Minibinder design against ribosomal protein uL10

The target was the bacterial large ribosomal subunit protein uL10.

Target sequence: MSKLVKQMQMEALRRTFTGVQDLILLNIQRLDARTTTQVRLDLRKKNIRLHMVKNTLASRVFKELGLEVPERCWQGPTIVAWGSTGIAQLAREIENWAERIRSEKPQVVFEPKVAIVEKRSVSFEEAKRFPTREEALGRVVGMILAAASNLVAQLQAPASRLAGQIKARAETHPPSSPA

Starting binder sequence: SREEMEAELRSMLRELAALRRDPDASDEARDRQVRRIIDFLERHGPPDSGQSFAAFARDAEALVEEELQ

Co-folded model of the target and the binder:
Amino acid sequence: MSKLVKQMQMEALRRTFTGVQDLILLNIQRLDARTTTQVRLDLRKKNIRLHMVKNTLASRVFKELGLEVPERCWQGPTIVAWGSTGIAQLAREIENWAERIRSEKPQVVFEPKVAIVEKRSVSFEEAKRFPTREEALGRVVGMILAAASNLVAQLQAPASRLAGQIKARAETHPPSSPA
Amino acid sequence: SREEMEAELRSMLRELAALRRDPDASDEARDRQVRRIIDFLERHGPPDSGQSFAAFARDAEALVEEELQ
């Protein structure tokens, strides 16, 4: 590969991944074109992108960007999955496709190598266990409501729903305020 | 910054704790402060779910225990 082409490809990688802190590295092999299109379309609806990278170029660019990737992960084909969703949903969507492909197409390799969370590497299994934003907020709000009042029955709803329910009650059932 | 957000959250929790201890405070005043804290967390928490958001939530839980226990 010419020096100029290599430089252009590395600059494209910098443009693509500058500002990205959460992603998953995948090993995908022997996946047929029809299924590849289905995977890409489904994930794109969920704001997840897939991009094949050259290991030697990507390892250098990711190091420049501060993305910690274990050196062993730059072996074999590498596809990067990332998007505007959080790492929890990203990992869960990748696992859904991995399970489906493993059961339907045993000759295909569709395997996570590692997850990157806030620029640091974690195992893919650990990434799947992270809470979503909504799940984490619900826990904090639940603790606040339990500590602040005896309205424990209202803690059965998710935090964002509970906040909406409080607003809805104020709007549809105004406080007893005689005219 | 995260430290500024934690300071503001602590201040809001202290106001809630004061309302909780005040026998003259109304339930409406307490509910209003709870809604302020929820709105703050929704606006100013990290935008993604991940280790940073999980850490923020864990720190917020600790602040709740510290200020409301």

All structures and effects on binding described here were computed, and none was measured.

Trial 1. The starting binder received V34A, Q51I and F53Y. V34, in helix 2, had grazed target I144, L145 and A148. Loop residue Q51 had rested against target V117 and F130, and F53, in helix 3, against target R133, A136 and L137. The variant was predicted to bind better and became the running best. I51 kept its predecessor's contacts and added a backbone hydrogen bond to target E118, Y53 kept the phenylalanine's partners, and A34 stayed peripheral. Binder R30 gained packing on target A148, as did binder I37 and I38 on target I144, while binder L68 left target A147. Isoleucine plausibly suited its nonpolar neighbors, and the smaller A34 may have let helix 2 settle closer, but no change was tested alone.

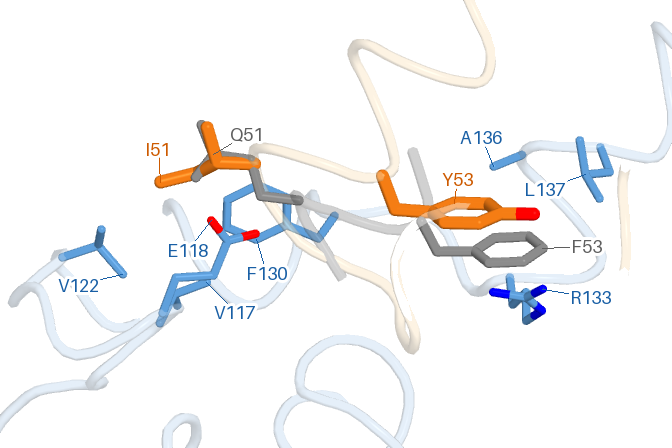
F53Y and Q51I near target V117, E118, F130, R133, A136 and L137, with old side chains gray, new ones orange and target residues blue. The close-ups each come from a single predicted structure, whose polar contacts are dashed; a bond that most other predictions lack is treated as absent in the text.

Trial 2. S49I and A60G were made together. In the binder's loop, S49 had hydrogen-bonded to the backbone of target I87 and touched target T132, while A60, in helix 3, had sat against target V140. The pair was predicted to weaken binding and was dropped. The variant could not be placed reliably on the target. Isoleucine lacks serine's hydroxyl, and glycine both removes a methyl group and tends to loosen a helix, so either could have been responsible.

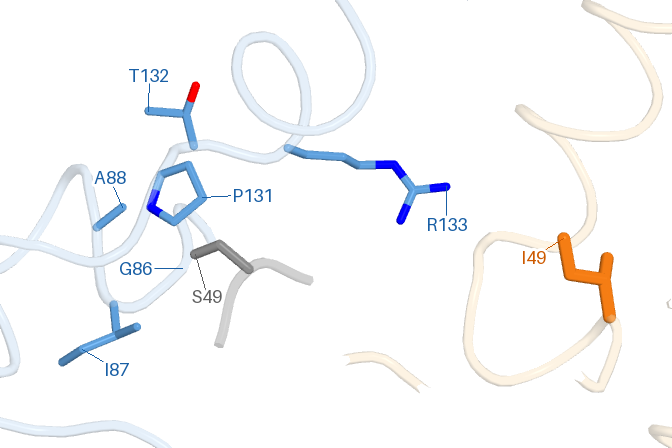
S49I overlaid on the earlier pose, near target I87, T132 and R133.

Trial 3. The next changes were R20H and E61V. R20, in helix 1, had lain against target A147 and hydrogen-bonded to its backbone. E61, in helix 3, had formed a salt bridge with target R139 and packed against R139, V140 and M143. This variant was predicted to bind much worse than the running best, and its pose was uncertain. Histidine may have been too short to replace the arginine, and valine could not form the salt bridge.

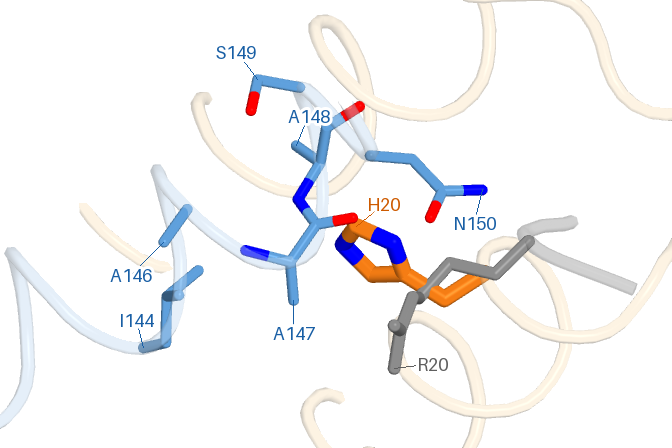
R20H overlaid on the earlier pose, near target A147 and A148.

Trial 4. L16T replaced a helix 1 leucine that had packed against target A148. This single change was expected to hurt binding severely and was not kept. No dependable pose emerged. Threonine is shorter, more polar and less favorable in helices, so it may have lost the nonpolar contact or unsettled the binder's fold.

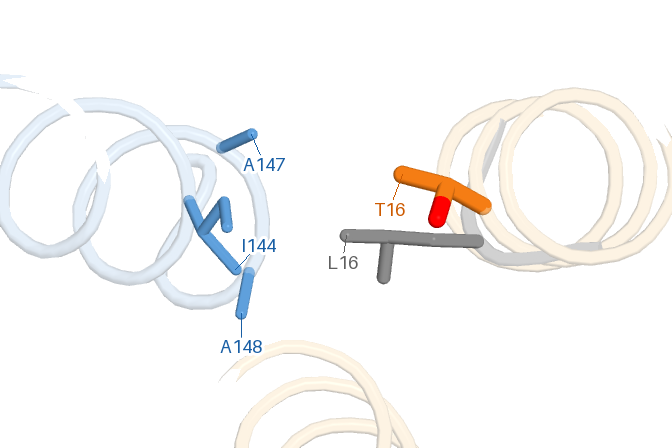
L16T overlaid on the earlier pose, near target I144, A147 and A148.

Trial 5. G45A added a methyl group to a loop residue that had no stable contact with the target. Predicted binding was about the same, and the running best was retained. A45 only brushed target R133, apparently too lightly to matter in this design.

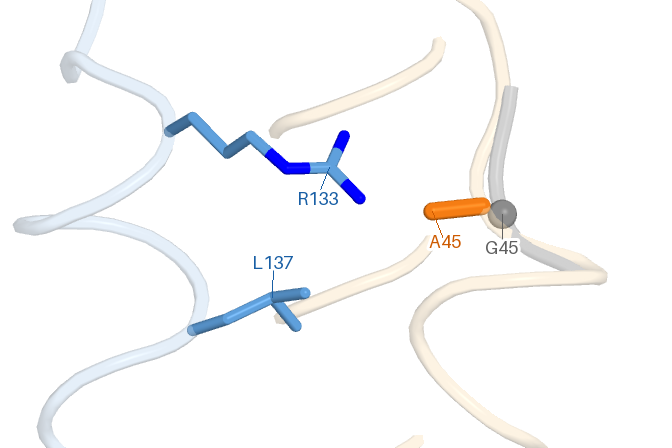
G45A beside target R133 and L137.

Trial 6. P47I replaced a loop proline that had lightly touched target R133. The change was predicted to weaken binding and was discarded. I47 found no lasting target contact. Binder S49 lost its hydrogen bond to target I87 and binder E61 its packing on target V140, although binder L68 regained target A147. Proline restricts the backbone, so it may have served mainly to shape the loop.

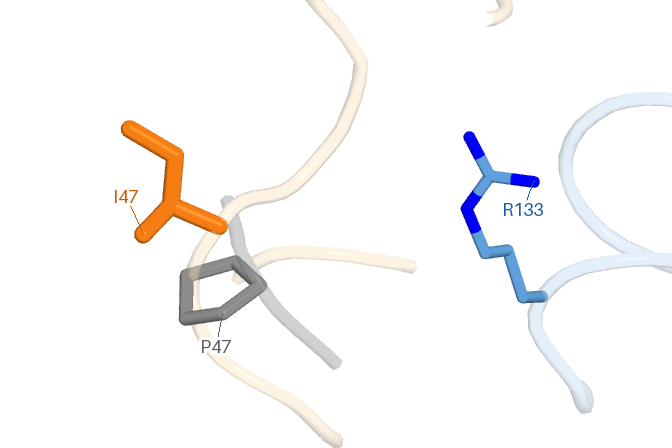
P47I beside target R133.

Trial 7. R43K, in helix 2, was paired with P46V in the following loop. Both original residues had only skimmed target R133. The variant was predicted to bind far worse, so neither change was kept. Its placement was unreliable, and such faint contacts did not explain the large effect. Since lysine preserved the charge, loss of the proline's backbone restraint was a plausible but unproven cause.

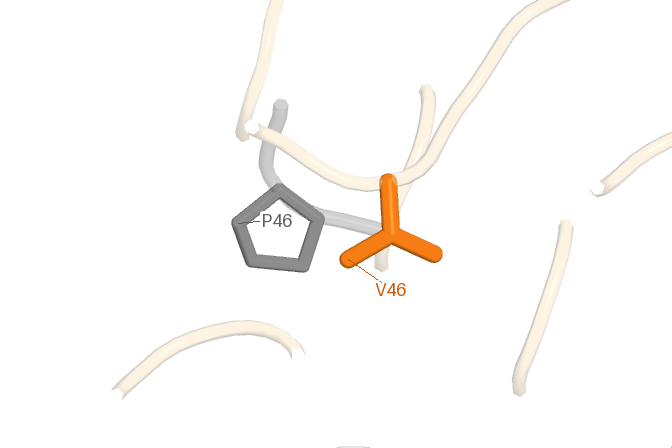
P46V, with no target residue close enough to be drawn.

Trial 8. E6R, in helix 1, was combined with A54I, in helix 3. Neither old residue had held a steady target contact in the running best. Together the changes were predicted to strengthen binding greatly, and this design became the running best. R6 stayed off the interface, whereas I54 packed against target F130 and P131. Binder D48 gained packing on target R133, the backbone of binder G50 hydrogen-bonded to target D22, and binder Y53 bonded to the backbone of target P131. Binder S49 and S52 lost hydrogen bonds to target I87 and E118, respectively, and Y53 left target L137. The larger nonpolar side chain at 54 probably covered a patch that alanine could not reach, though a contribution from E6R could not be excluded.

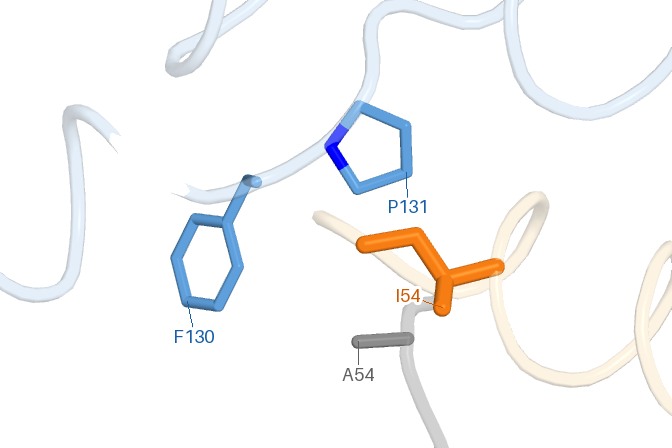
A54I beside target F130 and P131.

Trial 9. G45A was tried on the new running best, where the loop glycine made glancing contact with target R133. The change was expected to help binding and was carried forward. A45 packed against target L137 and formed a backbone hydrogen bond to target R133. Since the same change had been neutral in trial 5, its value appeared to depend on the loop's position after trial 8.

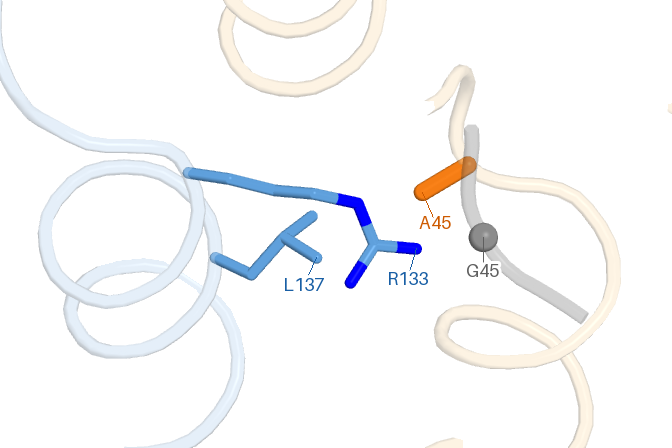
G45A near target R133 and L137.

Trial 10. I54P and E61N both fell in helix 3. I54 had covered target F130 and P131, while E61 had paired with target R139 and leaned on M143. The variant was predicted to bind much worse and was set aside. P54 merely grazed target E118, and N61 made only faint contact with target R139, V140 and M143. Hydrogen bonds from binder G50, I51 and Y53 to target D22, E118 and P131, respectively, disappeared, although Y53 found the backbone of target R133 and binder I38 gained packing on target I144. Losing both a nonpolar anchor and a salt bridge probably outweighed those gains.

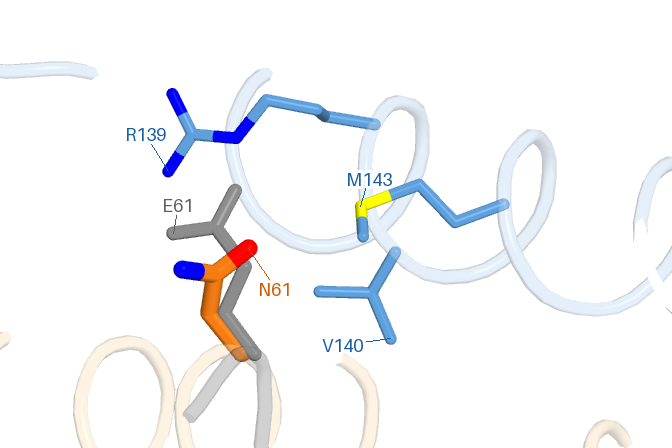
E61N near target R139, V140 and M143, with the old binder overlaid on the new pose.

Trial 11. This trial combined E42A and A45F. E42, in helix 2, had held target R133 through a salt bridge and a backbone hydrogen bond. Loop residue A45 had also bonded to R133 and had packed against target L137. A large weakening of binding was predicted, and the running best stood. A42 lost steady contact, while F45 lay against target R133, A136 and L137 in a shifted pose. Binder D48, G50 and I51 lost contacts with target R133, D22 and V117, respectively. The ring may have been too bulky where alanine had fitted, but the missing salt bridge could also have explained the result.

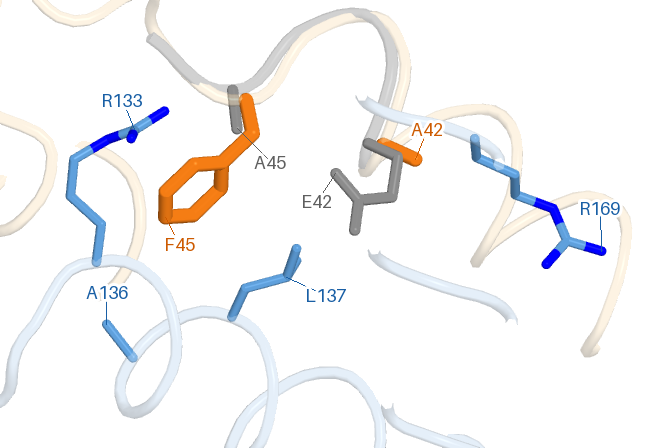
A45F and E42A near target R133, A136 and L137, with the old binder overlaid on the new pose.

Trial 12. L41F, E61F and V64Q were introduced together. L41, in helix 2, had brushed target V140 and I144. In helix 3, E61 had contacted target M143 and formed the R139 salt bridge, and V64 had packed against target M143 and I144. The set was expected to hurt binding badly and was dropped. No trustworthy pose was obtained. Possible causes included crowding by the rings, the lost charge pair, and a polar glutamine facing a nonpolar surface.

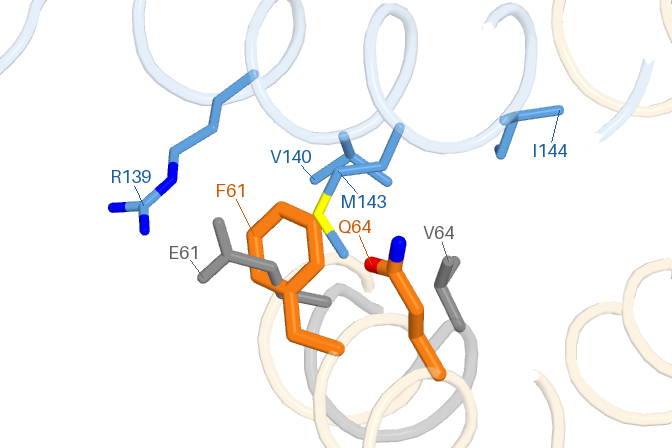
E61F and V64Q overlaid on the earlier pose, near target R139, V140, M143 and I144.

Trial 13. R20M was paired with P46A. R20, in helix 1, had packed against target A147 and bonded to its backbone, and the backbone of loop residue P46 had bonded to target R133. The variant was predicted to bind far worse and was not adopted. In a shifted pose, M20 lay against target L151 and A46 hardly reached target R133. Binder L16 and R30 both lost their hold on target A148, despite new contacts from binder L41, P47 and A55 elsewhere. Methionine cannot supply arginine's side-chain hydrogen bond, and alanine may have relaxed the loop.

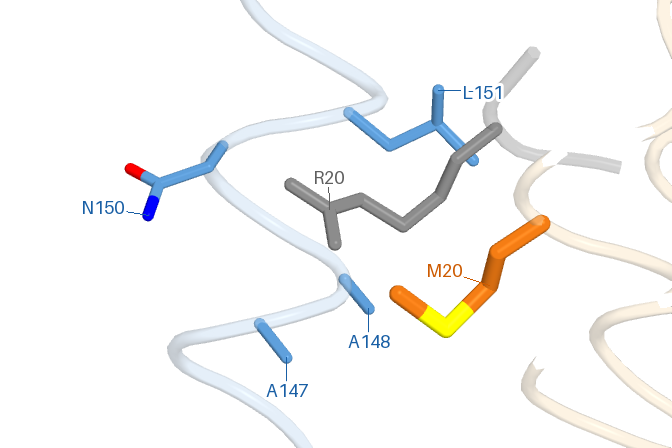
R20M near target A147, A148, N150 and L151.

Trial 14. D27E and D48A altered two acidic residues. D27, in helix 2, had grazed target Q154, and loop residue D48 had packed against target R133. Binding was predicted to be essentially unchanged, so the running best remained. E27 made no stable contact, and A48 still packed against R133, suggesting that this contact did not need a negative charge.

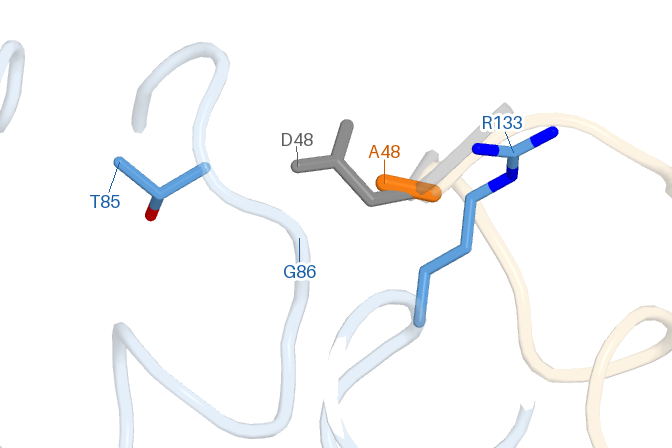
D48A near target T85, G86 and R133.

Trial 15. The changes were A34I, G50P and I54L. A34, in helix 2, had lightly touched target I144, L145 and A148. The backbone of loop residue G50 had bonded to target D22, and I54, in helix 3, had packed against target F130 and P131. The combination was predicted to weaken binding sharply and was discarded. The pose shifted, with I34 against target L145, P50 against target I87, V117 and F130, and L54 keeping the isoleucine's partners. Binder L41 and S49 gained contacts, but binder R30 left target A148 and binder I37 left target I144. Proline has no backbone NH to donate to target D22, and the bulkier I34 may have pushed helix 2 away.

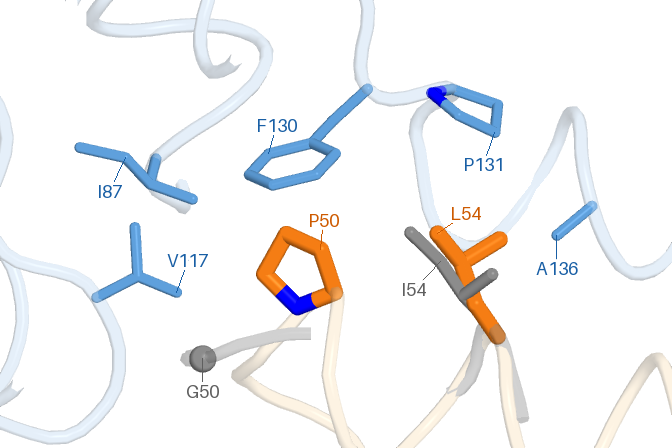
G50P and I54L near target I87, V117, F130 and P131, with the old binder overlaid on the new pose.

Trial 16. Y53K replaced the helix 3 tyrosine that had packed along target P131, T132, R133 and A136 and bonded to the backbone of P131. This change alone was predicted to make binding much worse, and it was not kept. K53 retained the hydrogen bond and all the packing except that on P131. Binder D48 and G50 lost target R133 and D22, respectively, while binder S49 and S52 bonded to target E118 and binder I38 gained packing on target I144. A flexible cation beside target R133 was probably a poor substitute for a broad aromatic ring.

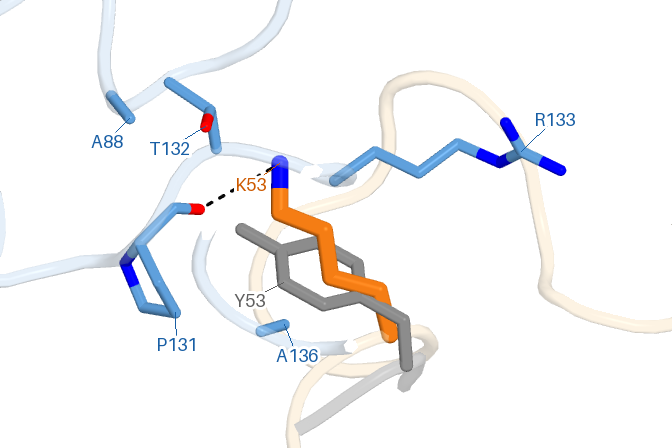
Y53K near target P131, T132, R133 and A136.

The best design overall came from trial 9 and carried E6R, V34A, G45A, Q51I, F53Y and A54I. It was predicted to bind much better than the starting binder, with a confidently modelled interface.

Final binder sequence: SREEMRAELRSMLRELAALRRDPDASDEARDRQARRIIDFLERHAPPDSGISYIAFARDAEALVEEELQ

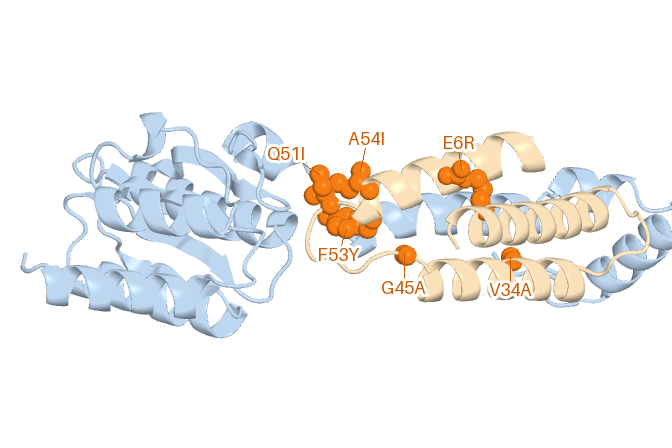
The final complex, with the target pale blue, the binder pale orange and side chains that differ from the start as orange spheres.

The predictions favored nonpolar coverage of two target regions. Around target V117 and F130 to L137, they favored isoleucine at binder positions 51 and 54, an aromatic ring at 53 and, in the later background, alanine at 45. Along target V140 to A148, binder L16, I37, I38, A60, V64 and L68 supplied the packing, with a small residue at 34. Polar anchors completed the modelled interface: binder E42 and E61 paired with target R133 and R139, binder R20 and R30 bonded to the backbone of target A147 and A148, and the backbones of binder G50, I51 and S52 reached target D22 and E118.

The clearest things to avoid, each tested alone, were threonine at binder position 16, lysine at 53 and isoleucine in place of P47. The predictions also went against variants that replaced binder R20, E42, P46, G50 or E61, or put a bulky residue at 34 or 45, although those changes always came with others. Extra nonpolar contact did not pay in the models when the binder shifted and lost its existing anchors.